The target is UPF0235 protein C4518_08565, from Desulfobacterales: MLDIKKQPNGVVFKIHVQPKASKNVIVGLHDNALKIRLTAPPVDGAANKMCVHFLSKELGVPKSAIEIVAGQTSRTKHICISFPPDASPAPSMDHPSEQLIRTIKSLAVGKTS

The starting binder is a nanobody: QVQLVESGGGLVQAGGSLRLSCAASGATFIIYLMTWFRQAPGKEREFVAAVYWKLGITTYLPSVKGRFTISRDNAKNTVYLQMSSLKPEDTAVYYCGGEAIDDEDYDEDSLYWGQGTQVTVSS

Co-folded model of the target and the binder:
């Protein structure tokens, strides 16, 4: 199952990166991590920049809200996504983090359908 | 290229309401954040409200929270700022801004601005 740790104004979750793919794509799950393929070569800086760009596009958050907090040199990386402290949730949600968690989980499941 | 066009500004009495619109058009970019800023004469540009395009999450300047509502209509590529209980200190030029991701330049944020629309609140 995808393991998502809720923060007061964001979330932390794991990704597993497969480099040198033909396109950037979410593949599904790898253990408890979101499995993604990136076109970048396995050079640390290139893969990390591309990862942040890809997640920014997929989740609809600015790059500045995304931080690799662990695993910068590993295929398994810990991603932190933060909102401003006074952010209001989407309609029908209790908390901004809930919408983000739902979106991340739906991306993992939607790719298997 | 993305173009942003604001409308809906004007003169209104204190306590009144206005709805600003920001229509986005142009090339296909991934817009992730739409923002309203304002600038009164002799003052620095001030953040007013933002909406995350995909997530629907919103943020507000504390002094406008509860009086202003930002919303989006994805079918029309349009963002609205509903302003209520307007005060003379809300008088400013209001700018719509769009933050987008450019697939060709991973290191650069793509920022787009409208020309602004004047809002004047008389006492």

Residues are numbered sequentially along each chain, not by an antibody scheme. All structures and outcomes here are computed from modelled interfaces rather than measured.

The site runs from a lysine-rich helix bearing target Lys49, Met50, His53 and Lys57, through a turn at Gly60, Val61 and Pro62, to Lys63 and Ser64. Beside it lie a proline-rich loop, Phe83 to Pro91, and a helix bearing Pro96, Gln99 and Thr103. Of the nanobody's binding loops, CDR3 meets the lysine-rich helix, CDR1 covers the turn, and CDR2 reaches from the turn to the neighbouring loop and helix. This design begins as the current lead, the one on which each trial is made and judged.

Binder Asp102, in CDR3, only grazes target His53. What does changing aspartate 102 to serine do?

Prediction: The variant scores about level with the current lead and is not kept. Serine also just brushes His53, suggesting that the charge here matters little.

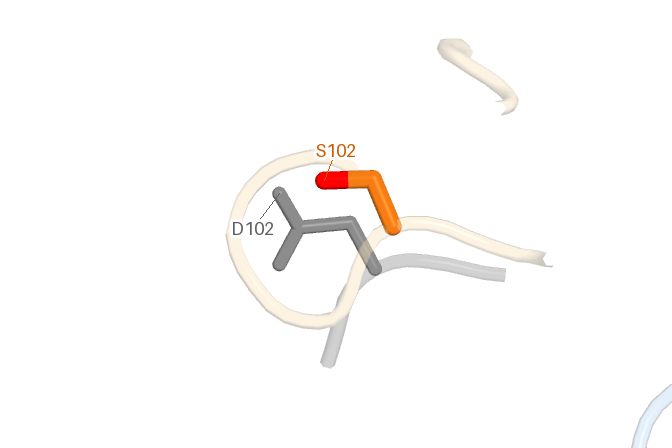
Aspartate 102 to serine, with the old side chain gray and the new one orange; target residues, blue in close-ups, are too distant to appear here. Dashes in these pictures mark polar contacts in a single prediction; a bond that most other predictions lack is treated as absent in the text.

In CDR2, Thr58 makes a backbone-to-backbone hydrogen bond with target Ser88. How does threonine 58 to isoleucine fare?

Prediction: It scores below the current lead, with no reliable placement on the target. Isoleucine has the same backbone groups, so the old contact does not explain the drop.

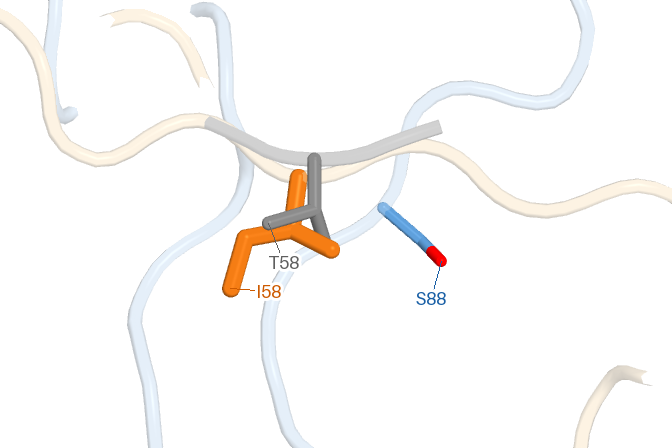
Threonine 58 to isoleucine, beside target Ser88.

Binder Tyr52 rests on target Val61 and Pro62, and binder Ile57 on Phe83 and Pro96. Binder Tyr106 touches Met50 and His53, and its backbone bonds to Lys63. What follows from tyrosine 52 to phenylalanine, isoleucine 57 to leucine and tyrosine 106 to phenylalanine?

Prediction: Together they score below the current lead, and the pose is uncertain. The hydroxyls or isoleucine's branching may matter, but their effects cannot be separated.

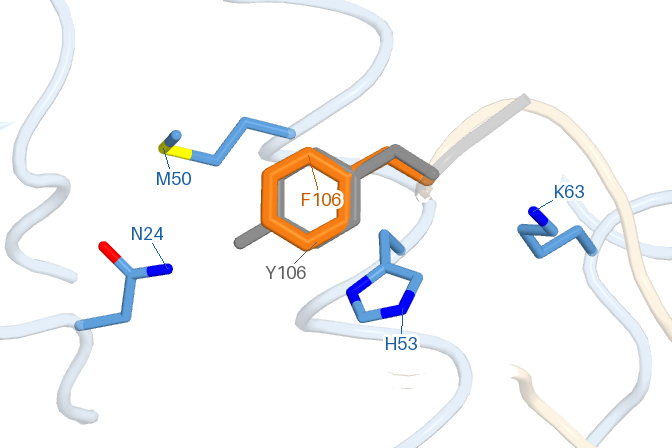
Tyrosine 106 to phenylalanine, with target Asn24, Met50, His53 and Lys63.

Gly56 in CDR2 lightly touches target Pro89 and Ala90. What about glycine 56 to alanine?

Prediction: Alanine scores below the current lead and yields no dependable pose. The loop may need glycine's backbone freedom or lack room for a methyl group.

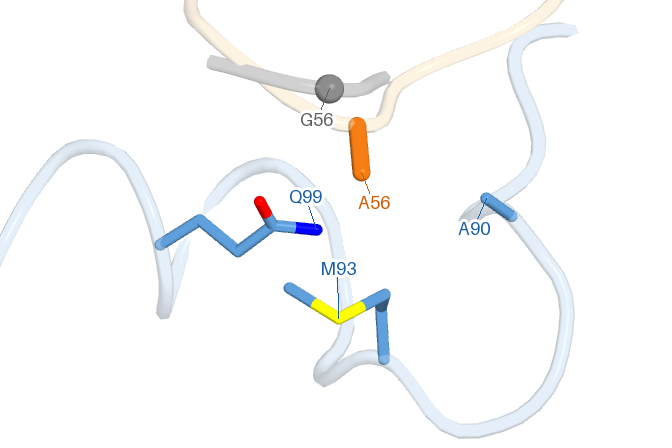
Glycine 56 to alanine, near target Ala90, Met93 and Gln99.

Tyr32 in CDR1 covers target Gly60, Val61 and Pro62. What happens with tyrosine 32 to methionine?

Prediction: This scores far above the current lead and replaces it. Met32 keeps those contacts and adds target Ser56, while binder Leu33 reaches Pro62, although binder Asp109 loses its salt bridge to Lys63. A slender, flexible, nonpolar chain probably fits the turn more closely than a rigid ring.

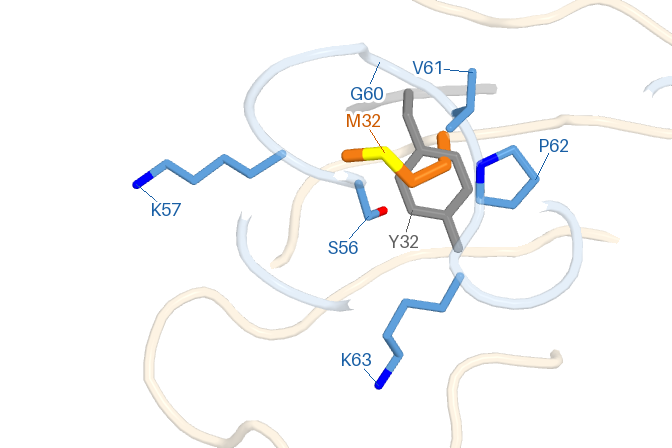
Tyrosine 32 to methionine, with target Ser56, Lys57 and Gly60 to Lys63.

Binder Ile30 leans on target Lys57, and binder Met32 on Ser56 and the turn. How do isoleucine 30 to threonine and methionine 32 to tyrosine fare together?

Prediction: The pair scores far below the current lead, without a trustworthy pose. Undoing the previous substitution is a likely cause, though the smaller, more polar threonine may contribute.

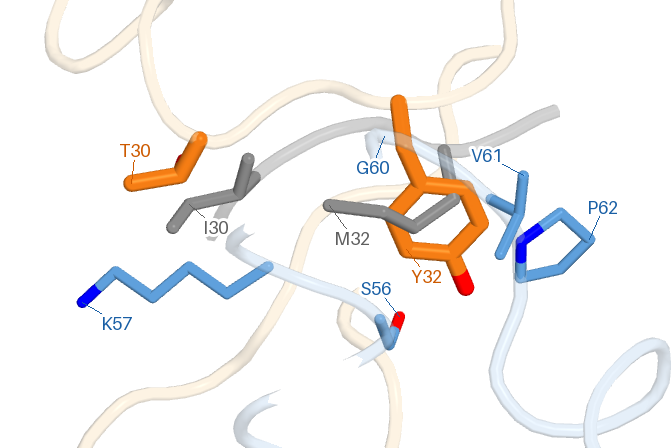
Methionine 32 to tyrosine and isoleucine 30 to threonine, near target Ser56, Lys57 and Gly60 to Pro62.

Thr59 in CDR2 lies against target Pro84 and Ala87, while Glu108 in CDR3 skims Lys63. What comes of threonine 59 to isoleucine with glutamate 108 to serine?

Prediction: The variant scores above the current lead, and both substitutions carry forward. Ile59 adds target Pro96, and the backbone bond to target Ser88 shifts from binder Thr58 to Tyr60. Isoleucine plausibly suits this nonpolar patch, though Ser108, still at the fringe of Lys63, may share the credit.

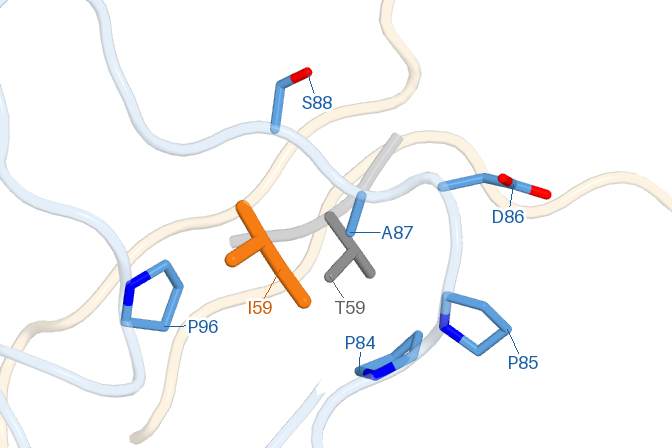
Threonine 59 to isoleucine, with target Pro84 to Ser88 and Pro96.

In this design, binder Met32 sits on target Gly60, Val61 and Pro62. What does methionine 32 to tyrosine do alone?

Prediction: It scores far below the current lead. Tyrosine keeps only Gly60, and binder Glu99 loses a hydrogen bond to target Ser64. The ring seems to disturb the fit beyond its own position.

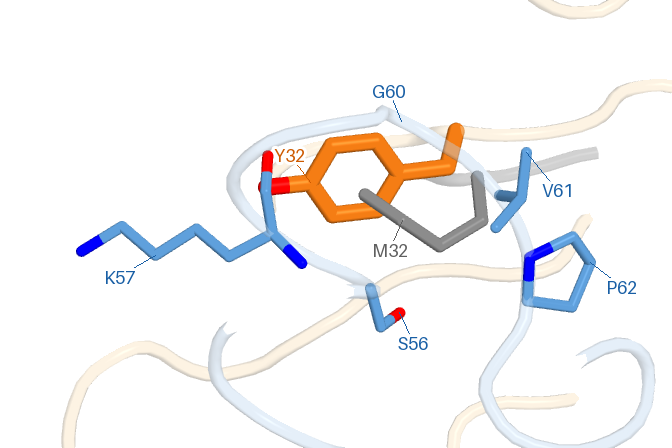
Methionine 32 to tyrosine, beside target Ser56, Lys57 and Gly60 to Pro62.

Ile101 in CDR3 touches target His53, Lys57 and Lys63, near binder Met32 on the turn. What if isoleucine 101 to tryptophan accompanies methionine 32 to tyrosine?

Prediction: This trial scores far below the current lead. Tyr32 retains the turn and Trp101 adds target Ser56, but binder Ile30 leaves Lys57 and binder Asp102 loses its backbone bond to His53. The large rings may displace their neighbours.

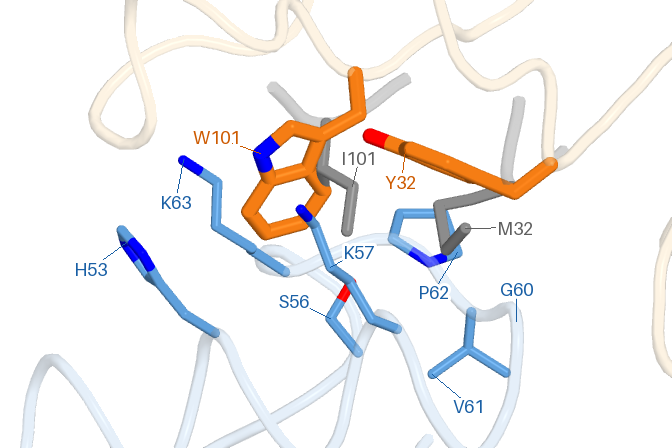
Methionine 32 to tyrosine and isoleucine 101 to tryptophan, with target His53, Ser56, Lys57 and Gly60 to Lys63.

Binder Asp103 forms a salt bridge with target Lys57, which binder Ile101 touches along with His53 and Lys63. What about isoleucine 101 to tryptophan with aspartate 103 to glutamate?

Prediction: The combination scores below the current lead. Glu103 keeps the bridge, but Trp101 misses Lys63 and binder Ile30 leaves Lys57. Enlarging both side chains may crowd this stretch of helix.

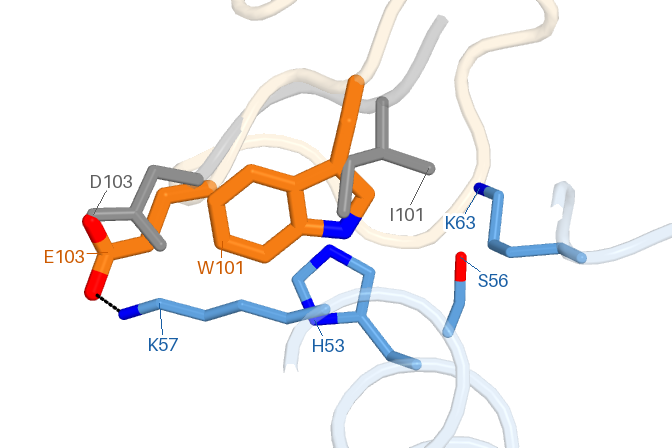
Isoleucine 101 to tryptophan and aspartate 103 to glutamate, with target His53, Ser56, Lys57 and Lys63.

Leu55 in CDR2 nestles against target Leu59 and Thr103, while binder Met32 covers the turn. Where do methionine 32 to tyrosine and leucine 55 to aspartate leave the design?

Prediction: It scores far below the current lead and cannot be placed reliably. A charge against target Leu59 could be costly, but Tyr32 alone already causes a large drop.

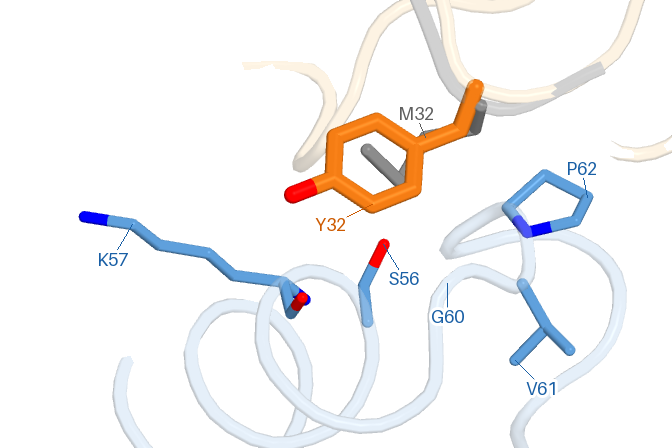
Methionine 32 to tyrosine, laid onto the earlier design's pose, with target Ser56, Lys57 and Gly60 to Pro62.

Binder Ile59 contacts target Pro84, Ala87 and Pro96. Glu99 in CDR3 touches target Pro62 and hydrogen-bonds to Ser64. What follows from isoleucine 59 to serine and glutamate 99 to isoleucine?

Prediction: They score far below the current lead. Ser59 trades its packing for a hydrogen bond to target Asp86, Ile99 finds no lasting contact, and binder Tyr60 loses its bond to Ser88. Each position appears to get the opposite polarity to the one it needs.

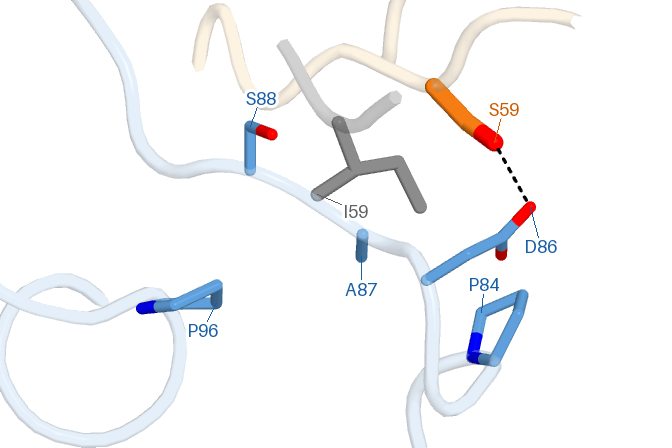
Isoleucine 59 to serine, with target Pro84, Asp86, Ala87, Ser88 and Pro96.

Binder Leu55 meets target Leu59 and Thr103, and binder Ile101 meets His53, Lys57 and Lys63. Binder Tyr106 lies on Met50 and His53, its backbone bonded to Lys63. How do leucine 55 to tyrosine, isoleucine 101 to valine and tyrosine 106 to leucine fare?

Prediction: The set scores above the current lead, and all three carry forward. Keeping the old contacts, Tyr55 adds a hydrogen bond to the backbone of target Glu58, and Leu106 adds Lys49. Val101 gives up His53. The new hydroxyl and leucine's fit along the helix may both help, though neither is tested alone.

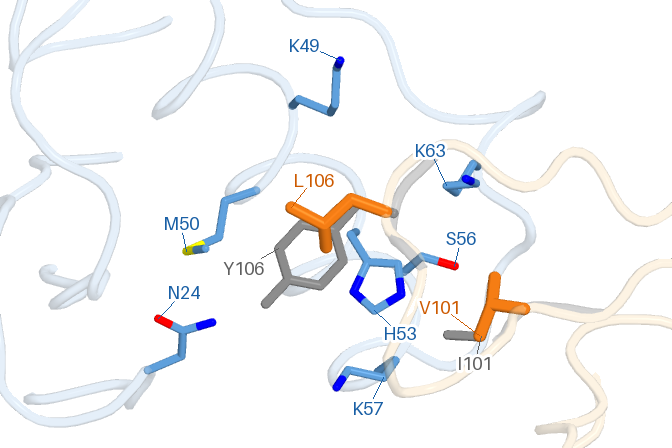
Tyrosine 106 to leucine and isoleucine 101 to valine, with target Lys49, Met50, His53, Lys57 and Lys63.

Binder Val101 now touches target Lys57 and Lys63. What does valine 101 to tryptophan do?

Prediction: It scores roughly even with the current lead, so valine stays. Trp101 lies against target His53, Ser56 and Lys57 and bonds to the His53 backbone. However, binder Met32 loses Ser56 and Lys57, and binder Glu99 its bond to Ser64, so gains and losses may cancel.

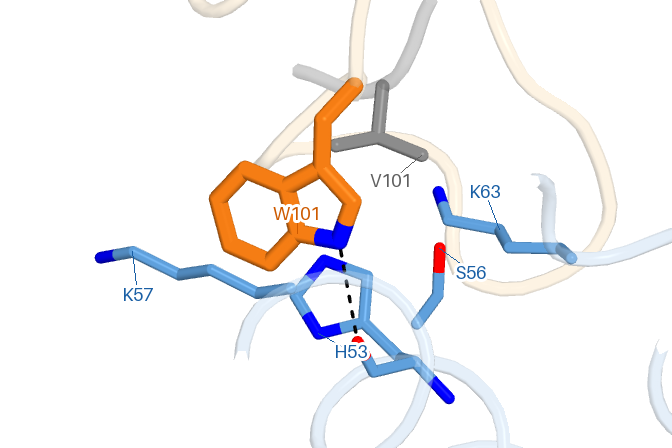
Valine 101 to tryptophan, with target His53, Ser56, Lys57 and Lys63.

Binder Met32 touches target Ser56, Lys57, Val61 and Pro62. In CDR3, Val101 meets Lys57 and Lys63, and Leu106 spans Lys49, Met50 and His53. What comes of methionine 32 to tyrosine, valine 101 to tryptophan and leucine 106 to tyrosine?

Prediction: The variant scores far below the current lead. Every ring reaches the target, but Tyr106 loses Lys49 and the backbone bond to Lys63, while binder Lys54 and Tyr55 lose hydrogen bonds to the helix. The combined bulk probably shifts CDR2 as well.

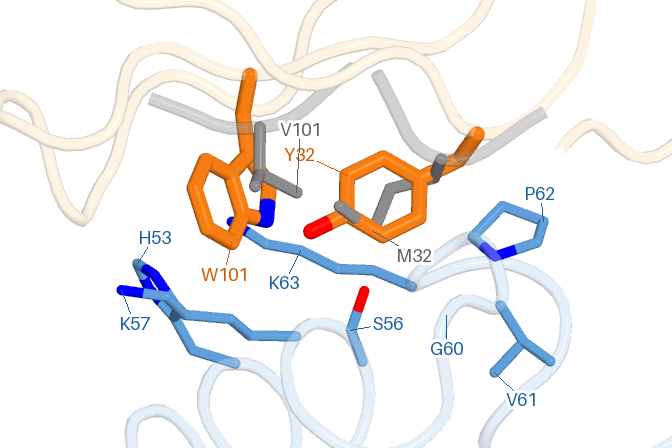
Methionine 32 to tyrosine and valine 101 to tryptophan, with target His53, Ser56, Lys57 and Gly60 to Lys63.

Binder Tyr52 rests on target Val61, Pro62 and Phe83, and the backbone of binder Asp102 bonds to His53. What about tyrosine 52 to histidine with aspartate 102 to proline?

Prediction: This scores far below the current lead, and no convincing pose emerges. Histidine may cover the nonpolar patch poorly, or proline may distort CDR3.

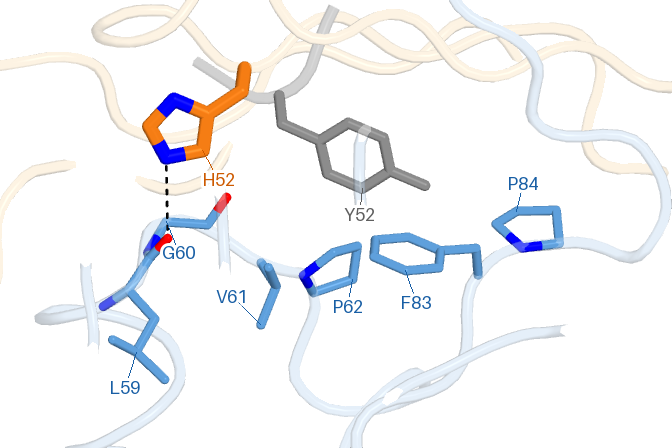
Tyrosine 52 to histidine, with target Leu59 to Pro62, Phe83 and Pro84.

Binder Tyr55 bonds to the target's Glu58 backbone and touches Leu59 and Thr103, while binder Leu106 covers Lys49, Met50 and His53. What happens with tyrosine 55 to leucine and leucine 106 to tyrosine?

Prediction: The pair scores far below the current lead. Leu55 keeps only Thr103, and Tyr106 loses Lys49. With Val101 unchanged, this suggests that the earlier gain comes from position 55, position 106 or both.

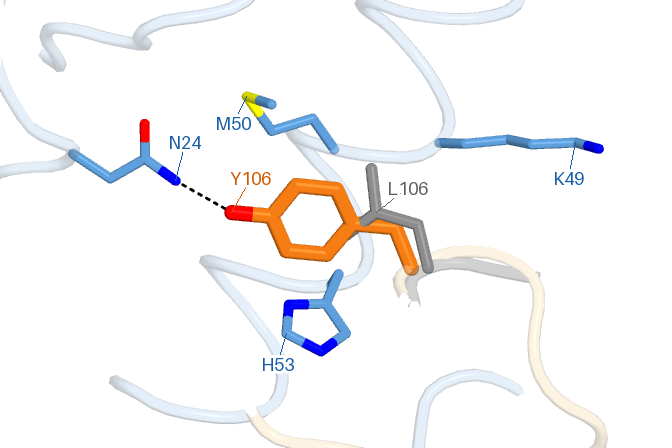
Leucine 106 to tyrosine, with target Asn24, Lys49, Met50 and His53.

Binder Glu99 lies against target Pro62 and hydrogen-bonds to Ser64. How does glutamate 99 to tryptophan fare?

Prediction: Tryptophan scores far below the current lead. It retains Pro62 but loses the Ser64 bond. Since isoleucine also lacks that bond, this position probably needs a hydrogen-bond acceptor.

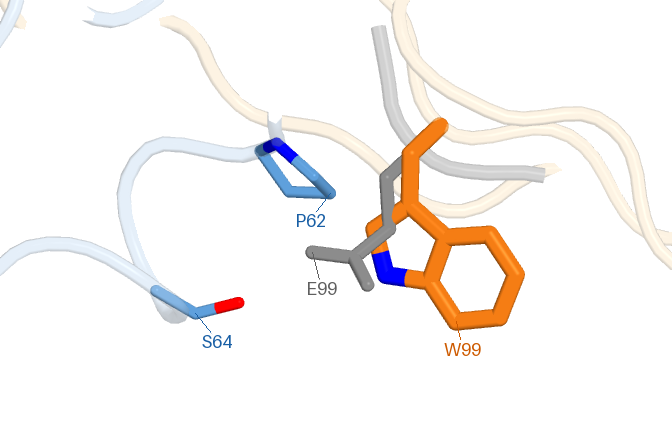
Glutamate 99 to tryptophan, beside target Pro62 and Ser64.

Binder Tyr55 engages target Glu58, Leu59 and Thr103, and binder Val101 touches Lys57 and Lys63. What follows from tyrosine 55 to leucine with valine 101 to tryptophan?

Prediction: The result scores below the current lead. Leu55 keeps the packing but loses the Glu58 bond, while Trp101 again meets target His53, Ser56 and Lys57. Because that tryptophan alone changes little, the missing tyrosine is the likelier cause.

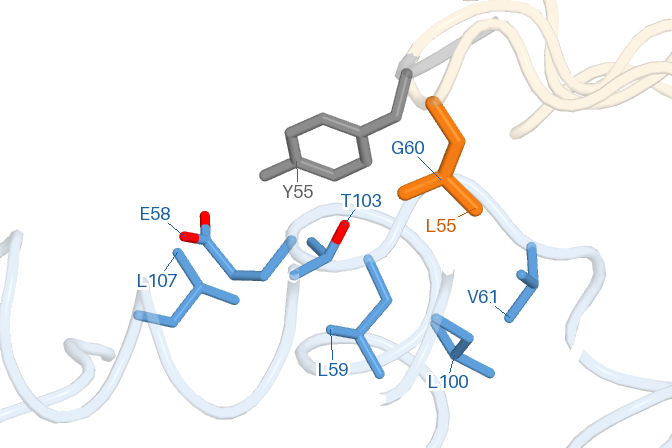
Tyrosine 55 to leucine, with target Glu58 to Val61, Leu100, Thr103 and Leu107.

The best design overall carries Met32, Tyr55, Ile59, Val101, Leu106 and Ser108. It scores far above the start, and its interface is predicted with confidence.

Its sequence is: QVQLVESGGGLVQAGGSLRLSCAASGATFIIMLMTWFRQAPGKEREFVAAVYWKYGITIYLPSVKGRFTISRDNAKNTVYLQMSSLKPEDTAVYYCGGEAVDDEDLDSDSLYWGQGTQVTVSS

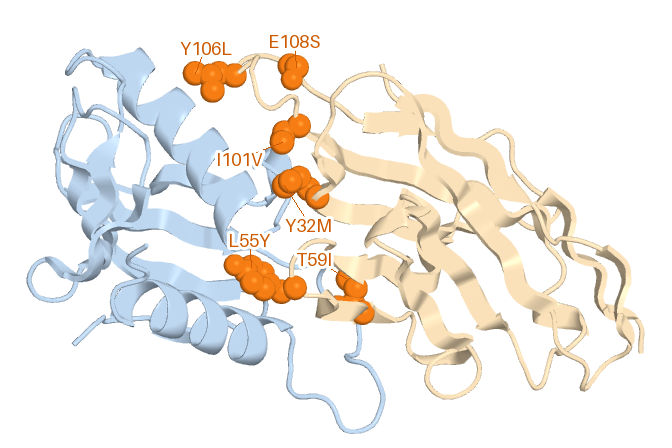
The whole final complex, with the target pale blue, the binder pale orange and the side chains that differ from the start as orange spheres.

What does this target want from a binder? At its turn, the predictions most clearly favor flexible, nonpolar methionine at binder position 32, with Tyr52 alongside and glutamate at 99 to bond with target Ser64. On evidence from combined substitutions, they favor tyrosine at 55, which both packs and reaches the target's Glu58 backbone, and isoleucine at 59 against the prolines.

Along the lysine-rich helix, the favored design places an aliphatic leucine at 106 and pairs binder Asp103 and Asp107 with target Lys57 and Lys49. Valine suffices at 101, where tryptophan adds contacts without a predicted gain.

The predictions argue against tyrosine at binder position 32, hydrophobic replacements at 99 and several large rings introduced together. They also favor keeping binder Gly56 and Thr58, where even modest substitutions score below the residues they replace.